User: The target is a DUF3102 domain-containing protein from Brevibacterium. How does the starting binder sit on it?

Target sequence: MNEIIQAEVIRTGPEWASIIRNDLSRAVEGIVSAGQHLAQAKAEVGHGEWGPMLRGIGISQQHAHKLMQISQNEAISNHSCVSDLPRAVTALYELSRIDPDEFKQGMEDGVIHPDMTAQDAKNLGAGSGESSAFDKARKNLSAFEKNATSIADLDQWDQLINEADTTFRRIGGATYLRLKGEQ

Starting binder: SEEERELFYEIFRVRIVLLERQLELLEREVEEGRVERLERHMGRFERFFERFLQFSLYTAFDELSFPELAERRERLRRRYERLKRRVRELRR

Co-folded model of the target and the binder:
């Protein structure tokens, strides 16, 4: 090569980035579409035909479940978000399990982004669960209340209430001290 | 925070609900005339209610912050006093 050869650059770097980003967005759309069709197929095929169908297309029952779960998530199915989502099925699955308001906030904050791994998505859900350690405590308290109030045997009740009284005094005291410290 | 205030409210409320349920079970036993083991169960209710009352007073939380819960607690006390009177009548 004895001269500088001008490459035939039809598109710029930004133009190529746009094209490739659009291609990657279609991959997410394909994942959503596959999940939607799997859900429809499961409803339409006979009981004994589902397993053989999945084997014929080369996916496991677990993988089919993940695809169907992803497709049921309204935020992931929204076209306006698709280019900012990760493309891995495992990451999308973990995101599909996050509370819709937390998902929306994660998109706005840039915490959810195309380079996000499945582990990052799990950590976000756990972080949502950790920023909702309060929410987990509240849900556990509600579940405890429901289960406890269905007990009809006084001896079982007395055993339960003794343990619960000690625990709730401790937790309530700790919570009160934190509230007091905020004042 | 508002979250911590909400958690404290729910802890307080659930303790009242548990005591209300315990009283319901005691009331059922009295209504059905089963009083042989009732004194032990009533004594445990009194102990847990007293501990709850002491906790409520210690936190100074109930009547100024959550008047509906304070009212529920007072109604629960009155229900229990009626139960005690009924048990005395059944032992005659």
């Amino acid at each position: 090569m004895n001269e500088i050869i001008q490459a035939e650059v039809i598109r710029t770097g930004p133009e190529w980035a746009s094209i490739i980003r659009n291609d990657l967005s279609r991959a997410v759309e394909g994942i959503v579409s596959a999940g939607q069709h799997l859900a429809q197929a499961k409803a339409e095929v006979g009981h004994g035909e589902w397993g053989p169908m999945l084997r014929g297309i080369g996916i496991s029952q677990q993988h089919a479940h993940k695809l169907m779960q992803i497709s049921q998530n309204e935020a992931i199915s929204n076209h306006s978000c698709v280019s900012d989502l990760p493309r891995a099925v495992t990451a999308l699955y973990e995101l599909s399990r996050i509370d819709p308001d937390e998902f929306k906030q994660g998109m706005e904050d840039g915490v959810i982004h195309p380079d996000m791994t499945a582990q990052d998505a799990k950590n976000l859900g756990a972080g949502s669960g950790e920023s909702s350690a309060f929410d987990k405590a509240r849900k556990n308290l509600s579940a405890f209340e429901k289960n406890a109030t269905s007990i009809a045997d006084l001896d079982q009740w007395d055993q339960l209430i003794n343990e619960a009284d000690t625990t709730f005094r401790r937790i309530g005291g700790a919570t009160y001290l934190r509230l007091k410290g905020e004042q | 925070s508002e979250e911590e205030r909400e958690l404290f409210y729910e802890i307080f409320r659930v303790r009242i609900v548990l005591l209300e349920r315990q009283l319901e079970l005691l009331e059922r036993e009295v209504e059905e005339g089963r009083v042989e083991r009732l004194e032990r169960h009533m004594g445990r209710f009194e102990r847990f209610f007293e501990r709850f009352l002491q906790f409520s007073l210690y936190t100074a939380f109930d009547e100024l912050s959550f008047p509906e819960l304070a009212e529920r607690r007072e109604r629960l006390r009155r229900r229990y006093e009626r139960l005690k009177r009924r048990v005395r009548e059944l032992r005659r």

Reply: Its first two helices lie against the target's C-terminal helices. Binder L7, I11, V14 and L18 follow a hydrophobic strip including target F134, F144, W157 and F168, with salt bridges alongside. Residues numbered above 100 are always the target's. Every structure and binding effect here comes from computation, not experiment.

User: What about E to D at position 4 and Q to S at 22?

Reply: In helix 1, E4 forms a salt bridge with R178, and Q22 rests against W157. Predicted binding is improved, so this mutant becomes the reference. D4 keeps the bridge, while S22 adds a hydrogen bond to W157, a plausible source of the gain.

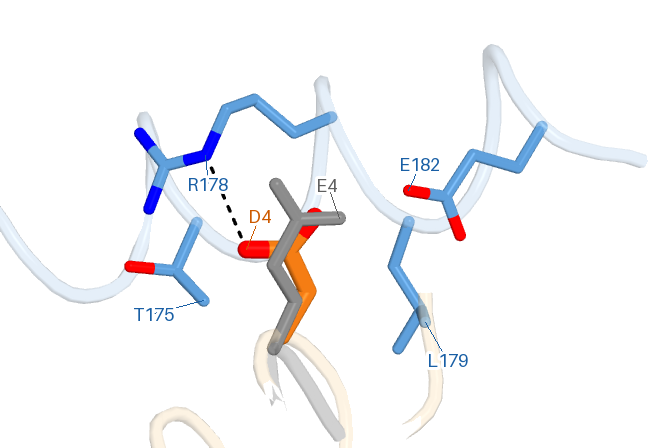
E to D at position 4 near R178 and E182, with the old side chain gray, the new orange and target residues blue. In every panel, a dashed line is a polar contact in that particular model; the text counts only contacts that most of the models share.

User: And I to F at 11, H to Y at 41 and A to S at 60?

Reply: I11 contacts F168, I171 and G172. In helix 2, H41 hydrogen-bonds to D158 and A60 grazes Y176. Predicted affinity is lower. F11 retains only F168, suggesting the ring fits poorly, though Y41 also switches its bond to D155 and S60 drifts out of contact.

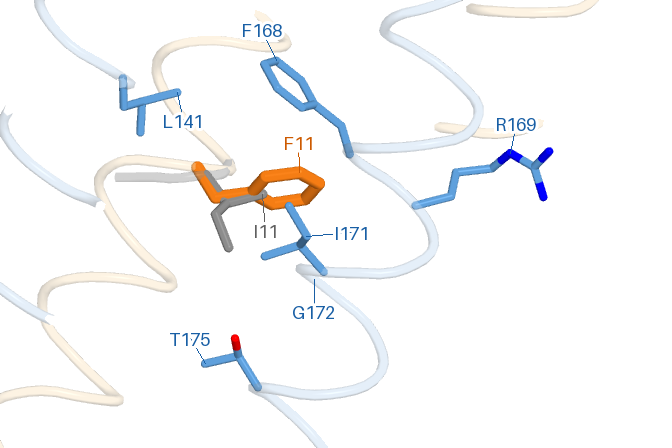
I to F at position 11, with F168, I171 and G172.

User: What if L goes to F at 18, R to I at 21 and H to I at 41?

Reply: L18 nestles among F144, W157, I161 and F168. R21 hydrogen-bonds to the backbone of T149 and I151, and H41 to D158. The mutant is expected to be a weaker binder. F18 touches more residues, but isoleucine side chains cannot make those hydrogen bonds, which may outweigh the added packing.

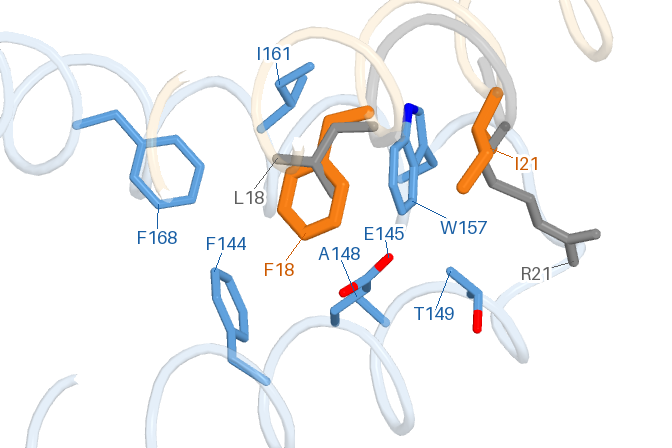
L to F at position 18 and R to I at 21, with F144, T149 and W157.

User: How about R to K at 13, S back to Q at 22 and R to H at 44?

Reply: R13 pairs with E145, S22 bonds to W157, and R44 pairs with D158. Predicted binding is reduced. K13 preserves its salt bridge, but Q22 and H44 merely pack, so the lost polar interactions are likely causes.

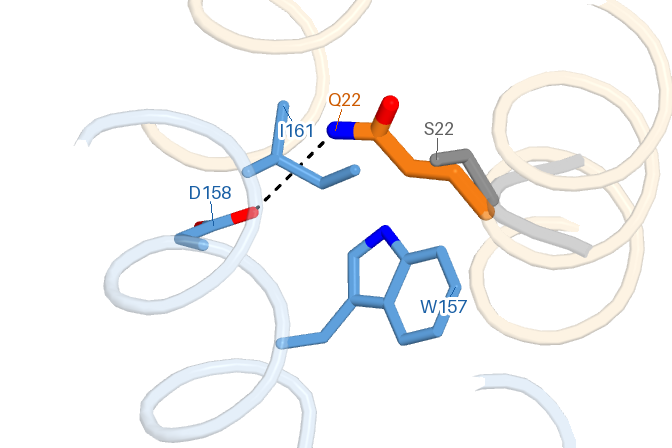
S to Q at position 22, with W157, D158 and I161.

User: And F to Y at 8 with H to K at 41?

Reply: F8 lies against G172 and Y176, while H41 touches L154 and D155 and bonds to D158. The pair is predicted to destabilize the complex. Y8 shifts toward T175 and L179, and K41 forms salt bridges with both aspartates. These contacts look reasonable and leave the loss unexplained.

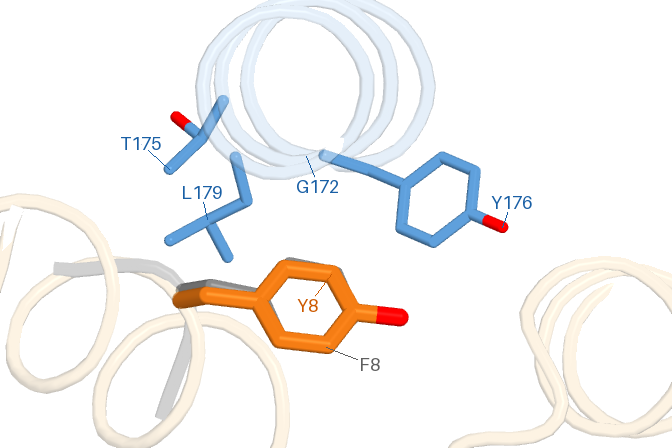
F to Y at position 8, with G172, T175, Y176 and L179.

User: What of R to Y at 15, L to F at 25 and Y to K at 58?

Reply: R15 pairs with D165 and leans on F168, L25 meets A152, L154 and W157, and Y58 skims Y176. Predicted affinity is higher, making this the new reference. Y15 hydrogen-bonds to D165 and packs against F168 and R169, F25 additionally reaches D153, and K58 stays peripheral. Broader aromatic packing may help, though no substitution is isolated.

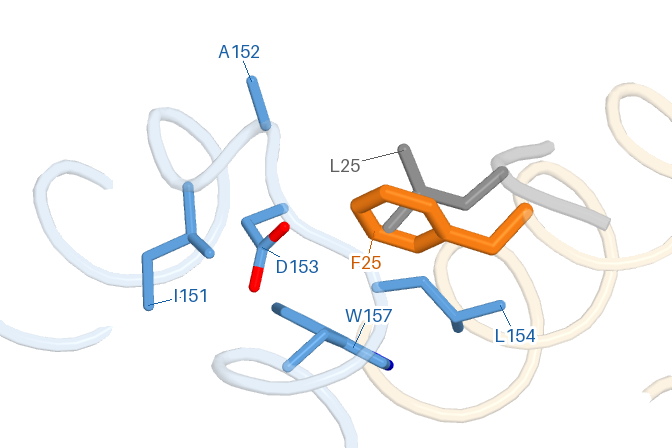
L to F at position 25, with A152, D153, L154 and W157.

User: And E to R at 3 with L to G at 7?

Reply: Both touch F134, and L7 also meets A137 and T175. Predicted binding is sharply reduced, and no reliable bound arrangement emerges. Glycine removes a hydrophobic side chain and tends to loosen helices, a likely cause, although the charge reversal may contribute.

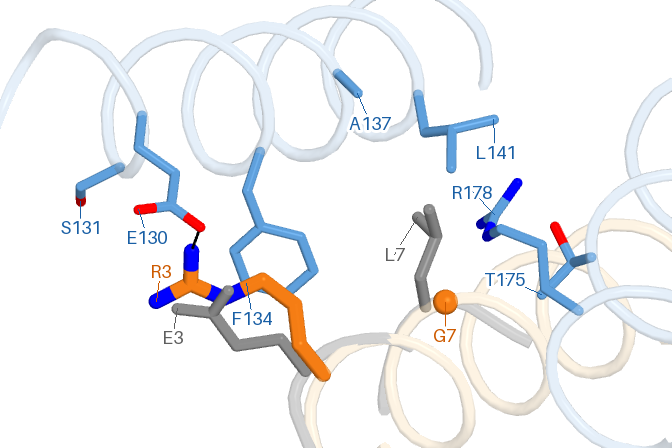
E to R at position 3 and L to G at 7, with F134, A137 and T175.

User: What about V to K at 17 and F to M at 25?

Reply: V17 touches E145, and F25 covers A152, D153, L154 and W157. Together the substitutions are predicted to be harmful. K17 reaches T149 but forms no salt bridge with E145, and M25 loses D153. A flexible chain may cover this patch less well than a ring.

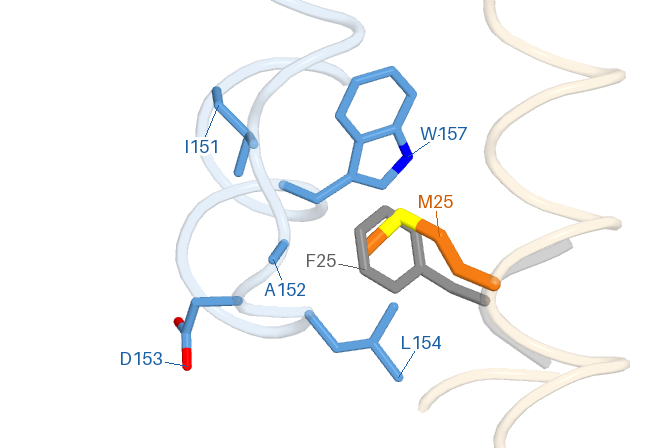
F to M at position 25, with A152, D153, L154 and W157.

User: And R to G at 51 with A to R at 60?

Reply: R51 pairs with D165 but sits near the like-charged R169, and A60 touches Y176. Predicted binding is essentially unchanged, and the reference stays. Both new residues make only glancing contact. Perhaps R51's attraction and repulsion roughly cancel.

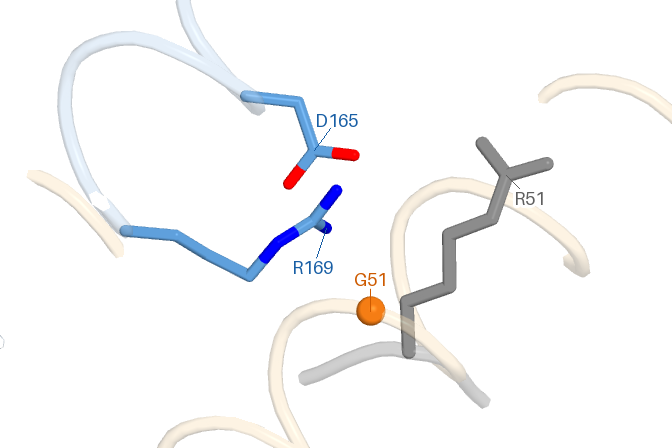
R to G at position 51, with D165 and R169.

User: How about Y to F at 15, F back to L at 25 and E to S at 63?

Reply: Y15 bonds to D165, F25 spans A152 to L154, and E63, in a loop, brushes Y176 and Q183. A weaker binder is expected. F15 lacks the bonding hydroxyl, L25 gives up D153, and S63 has no lasting contact. Either of the first two losses could explain it.

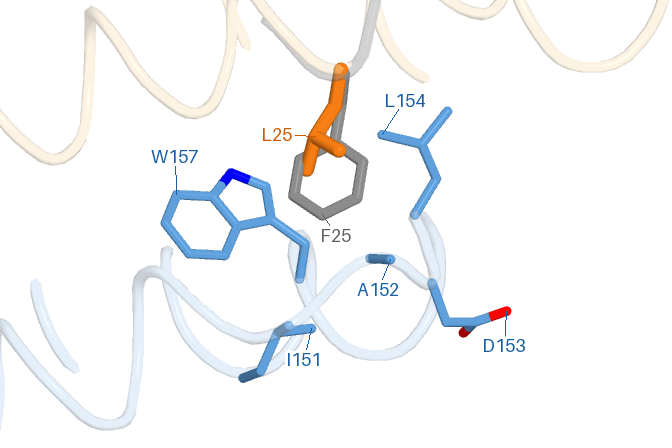
F to L at position 25, with A152, D153, L154 and W157.

User: What if Y goes to V at 15, S to Y at 22 and F to W at 55?

Reply: Y15 contacts D165, F168 and R169, S22 bonds to W157, and F55 lies over R169 and G172. Predicted affinity is lower. V15 keeps only F168, and W55 only G172. Y22 gains packing and trades its W157 bond for one to D158, apparently without compensating.

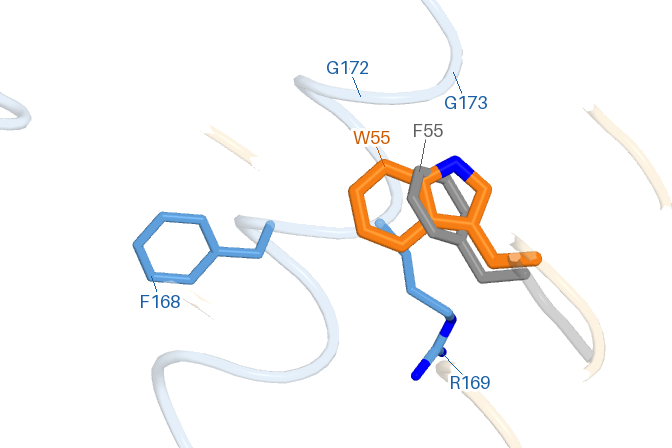
F to W at position 55, with R169 and G172.

User: And R to N at 44 with D to L at 62?

Reply: R44 forms a salt bridge with D158, while D62, at the end of helix 2, has no consistent target contact. This mutant is predicted to stabilize the complex and becomes the reference. N44 hydrogen-bonds to D158. L62 packs against Y176, L179 and K180, and its backbone bonds to Q183. That new hydrophobic contact probably helps, though the two changes are not separated.

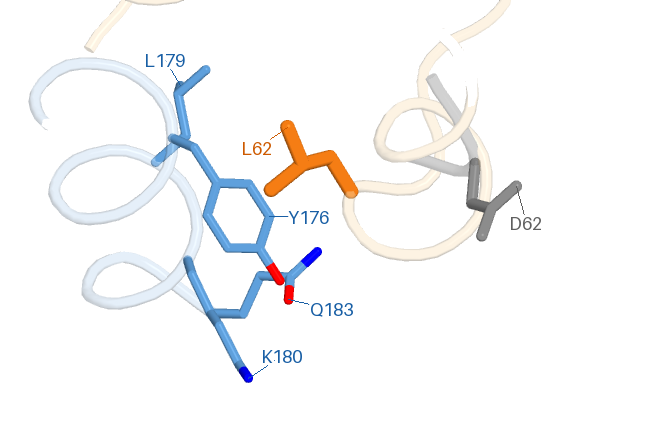
D to L at position 62, with Y176, L179, K180 and Q183 and the old binder overlaid on the new pose.

User: What about Y to K at 15 and S to N at 22?

Reply: In this reference Y15 contacts just F168, and S22 bonds to W157. Predicted affinity is much lower. Both contacts survive, so they do not explain the size of the drop. Elsewhere, D4 leaves F134 and E6 loses a salt bridge with R138, hinting that helix 1 shifts.

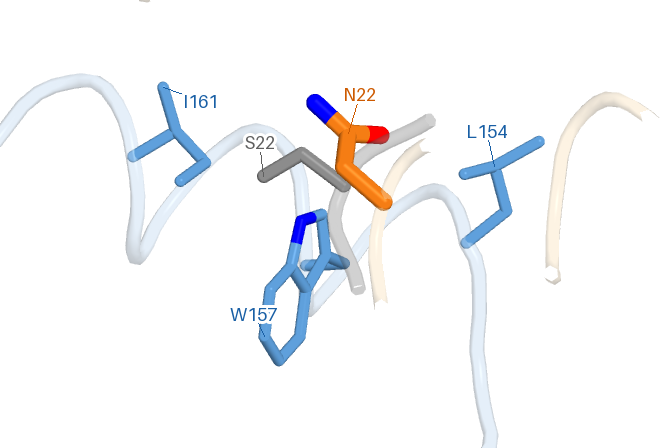
S to N at position 22, with L154, W157 and I161.

User: And E to Y at 6, Y to L at 15 and E to L at 29?

Reply: E6 pairs with R138, Y15 rests on F168, and E29 touches L154. The mutant is expected to be a far weaker binder. Y6 replaces the bridge with packing on F134 and R138, while both leucines keep the old partners. Losing the charge pair or the ring at 15 may be responsible.

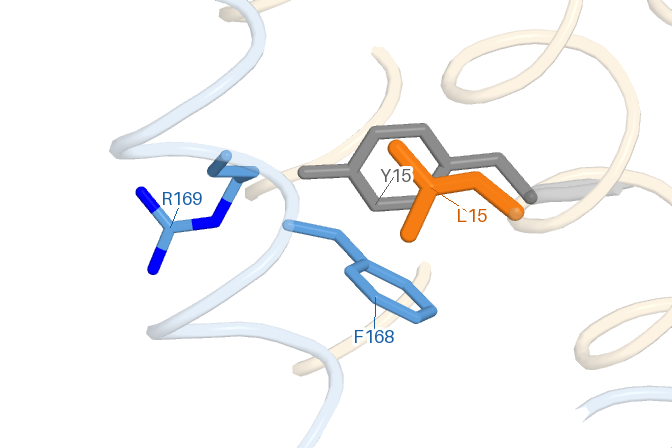
Y to L at position 15, with F168 and R169.

User: What of L to H at 18 and F to W at 61?

Reply: L18 sits among F144, W157 and F168, and F61's backbone bonds to Q183. The pair is predicted to be very harmful, leaving the binder's placement uncertain. Polar histidine probably suits that hydrophobic pocket poorly, although the bulkier W61 could also interfere.

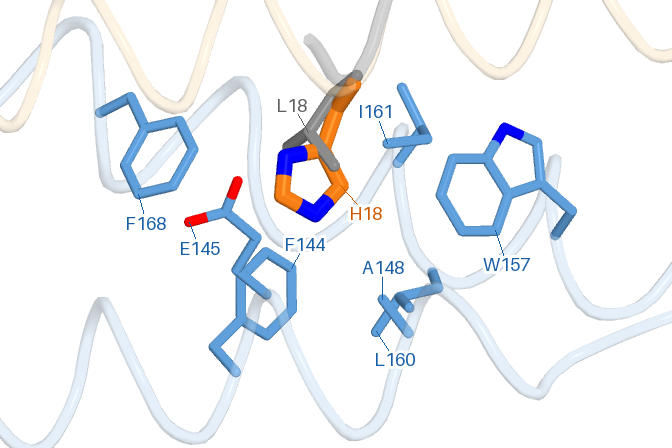
L to H at position 18, with F144, W157 and F168.

User: Which design is best overall?

Reply: The reference carrying D4, Y15, S22, F25, N44, K58 and L62. Its predicted binding is greatly improved over the start, with a confidently modelled interface.

Final binder: SEEDRELFYEIFRVYIVLLERSLEFLEREVEEGRVERLERHMGNFERFFERFLQFSLKTAFLELSFPELAERRERLRRRYERLKRRVRELRR

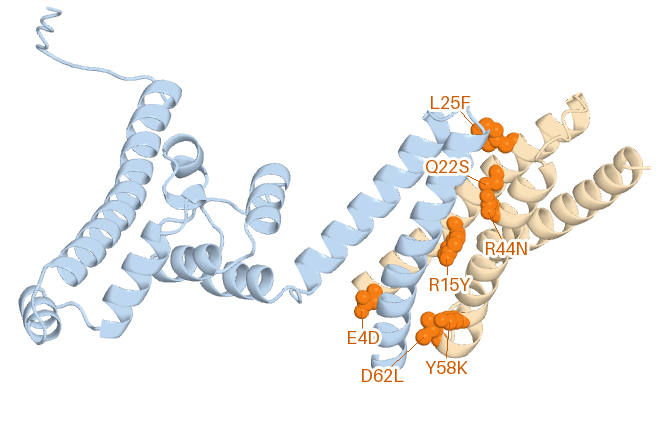
The final complex, target pale blue and binder pale orange, with side chains differing from the start as orange spheres.

User: So what does this target want from a binder?

Reply: The predictions favor aliphatic side chains at binder positions 7, 11, 14 and 18, along the target's strip from A137 and L141 to W157 and F168. They favor tyrosine at 15 against F168, phenylalanine at 25 over L154 and W157, and leucine at 62 against Y176 and L179.

Around that core, the preferred design has acidic residues at 4 and 6 facing R178 and R138, arginine at 21 bonding to target backbone, serine at 22 for W157, and histidine at 41 and asparagine at 44 for D158. R51 appears dispensable.

The predictions argue against glycine or polar residues in the hydrophobic strip, larger residues at 22, replacing Y15 or H41, and trading polar bonds for bulk. Because substitutions come in groups, each single-position preference remains an inference.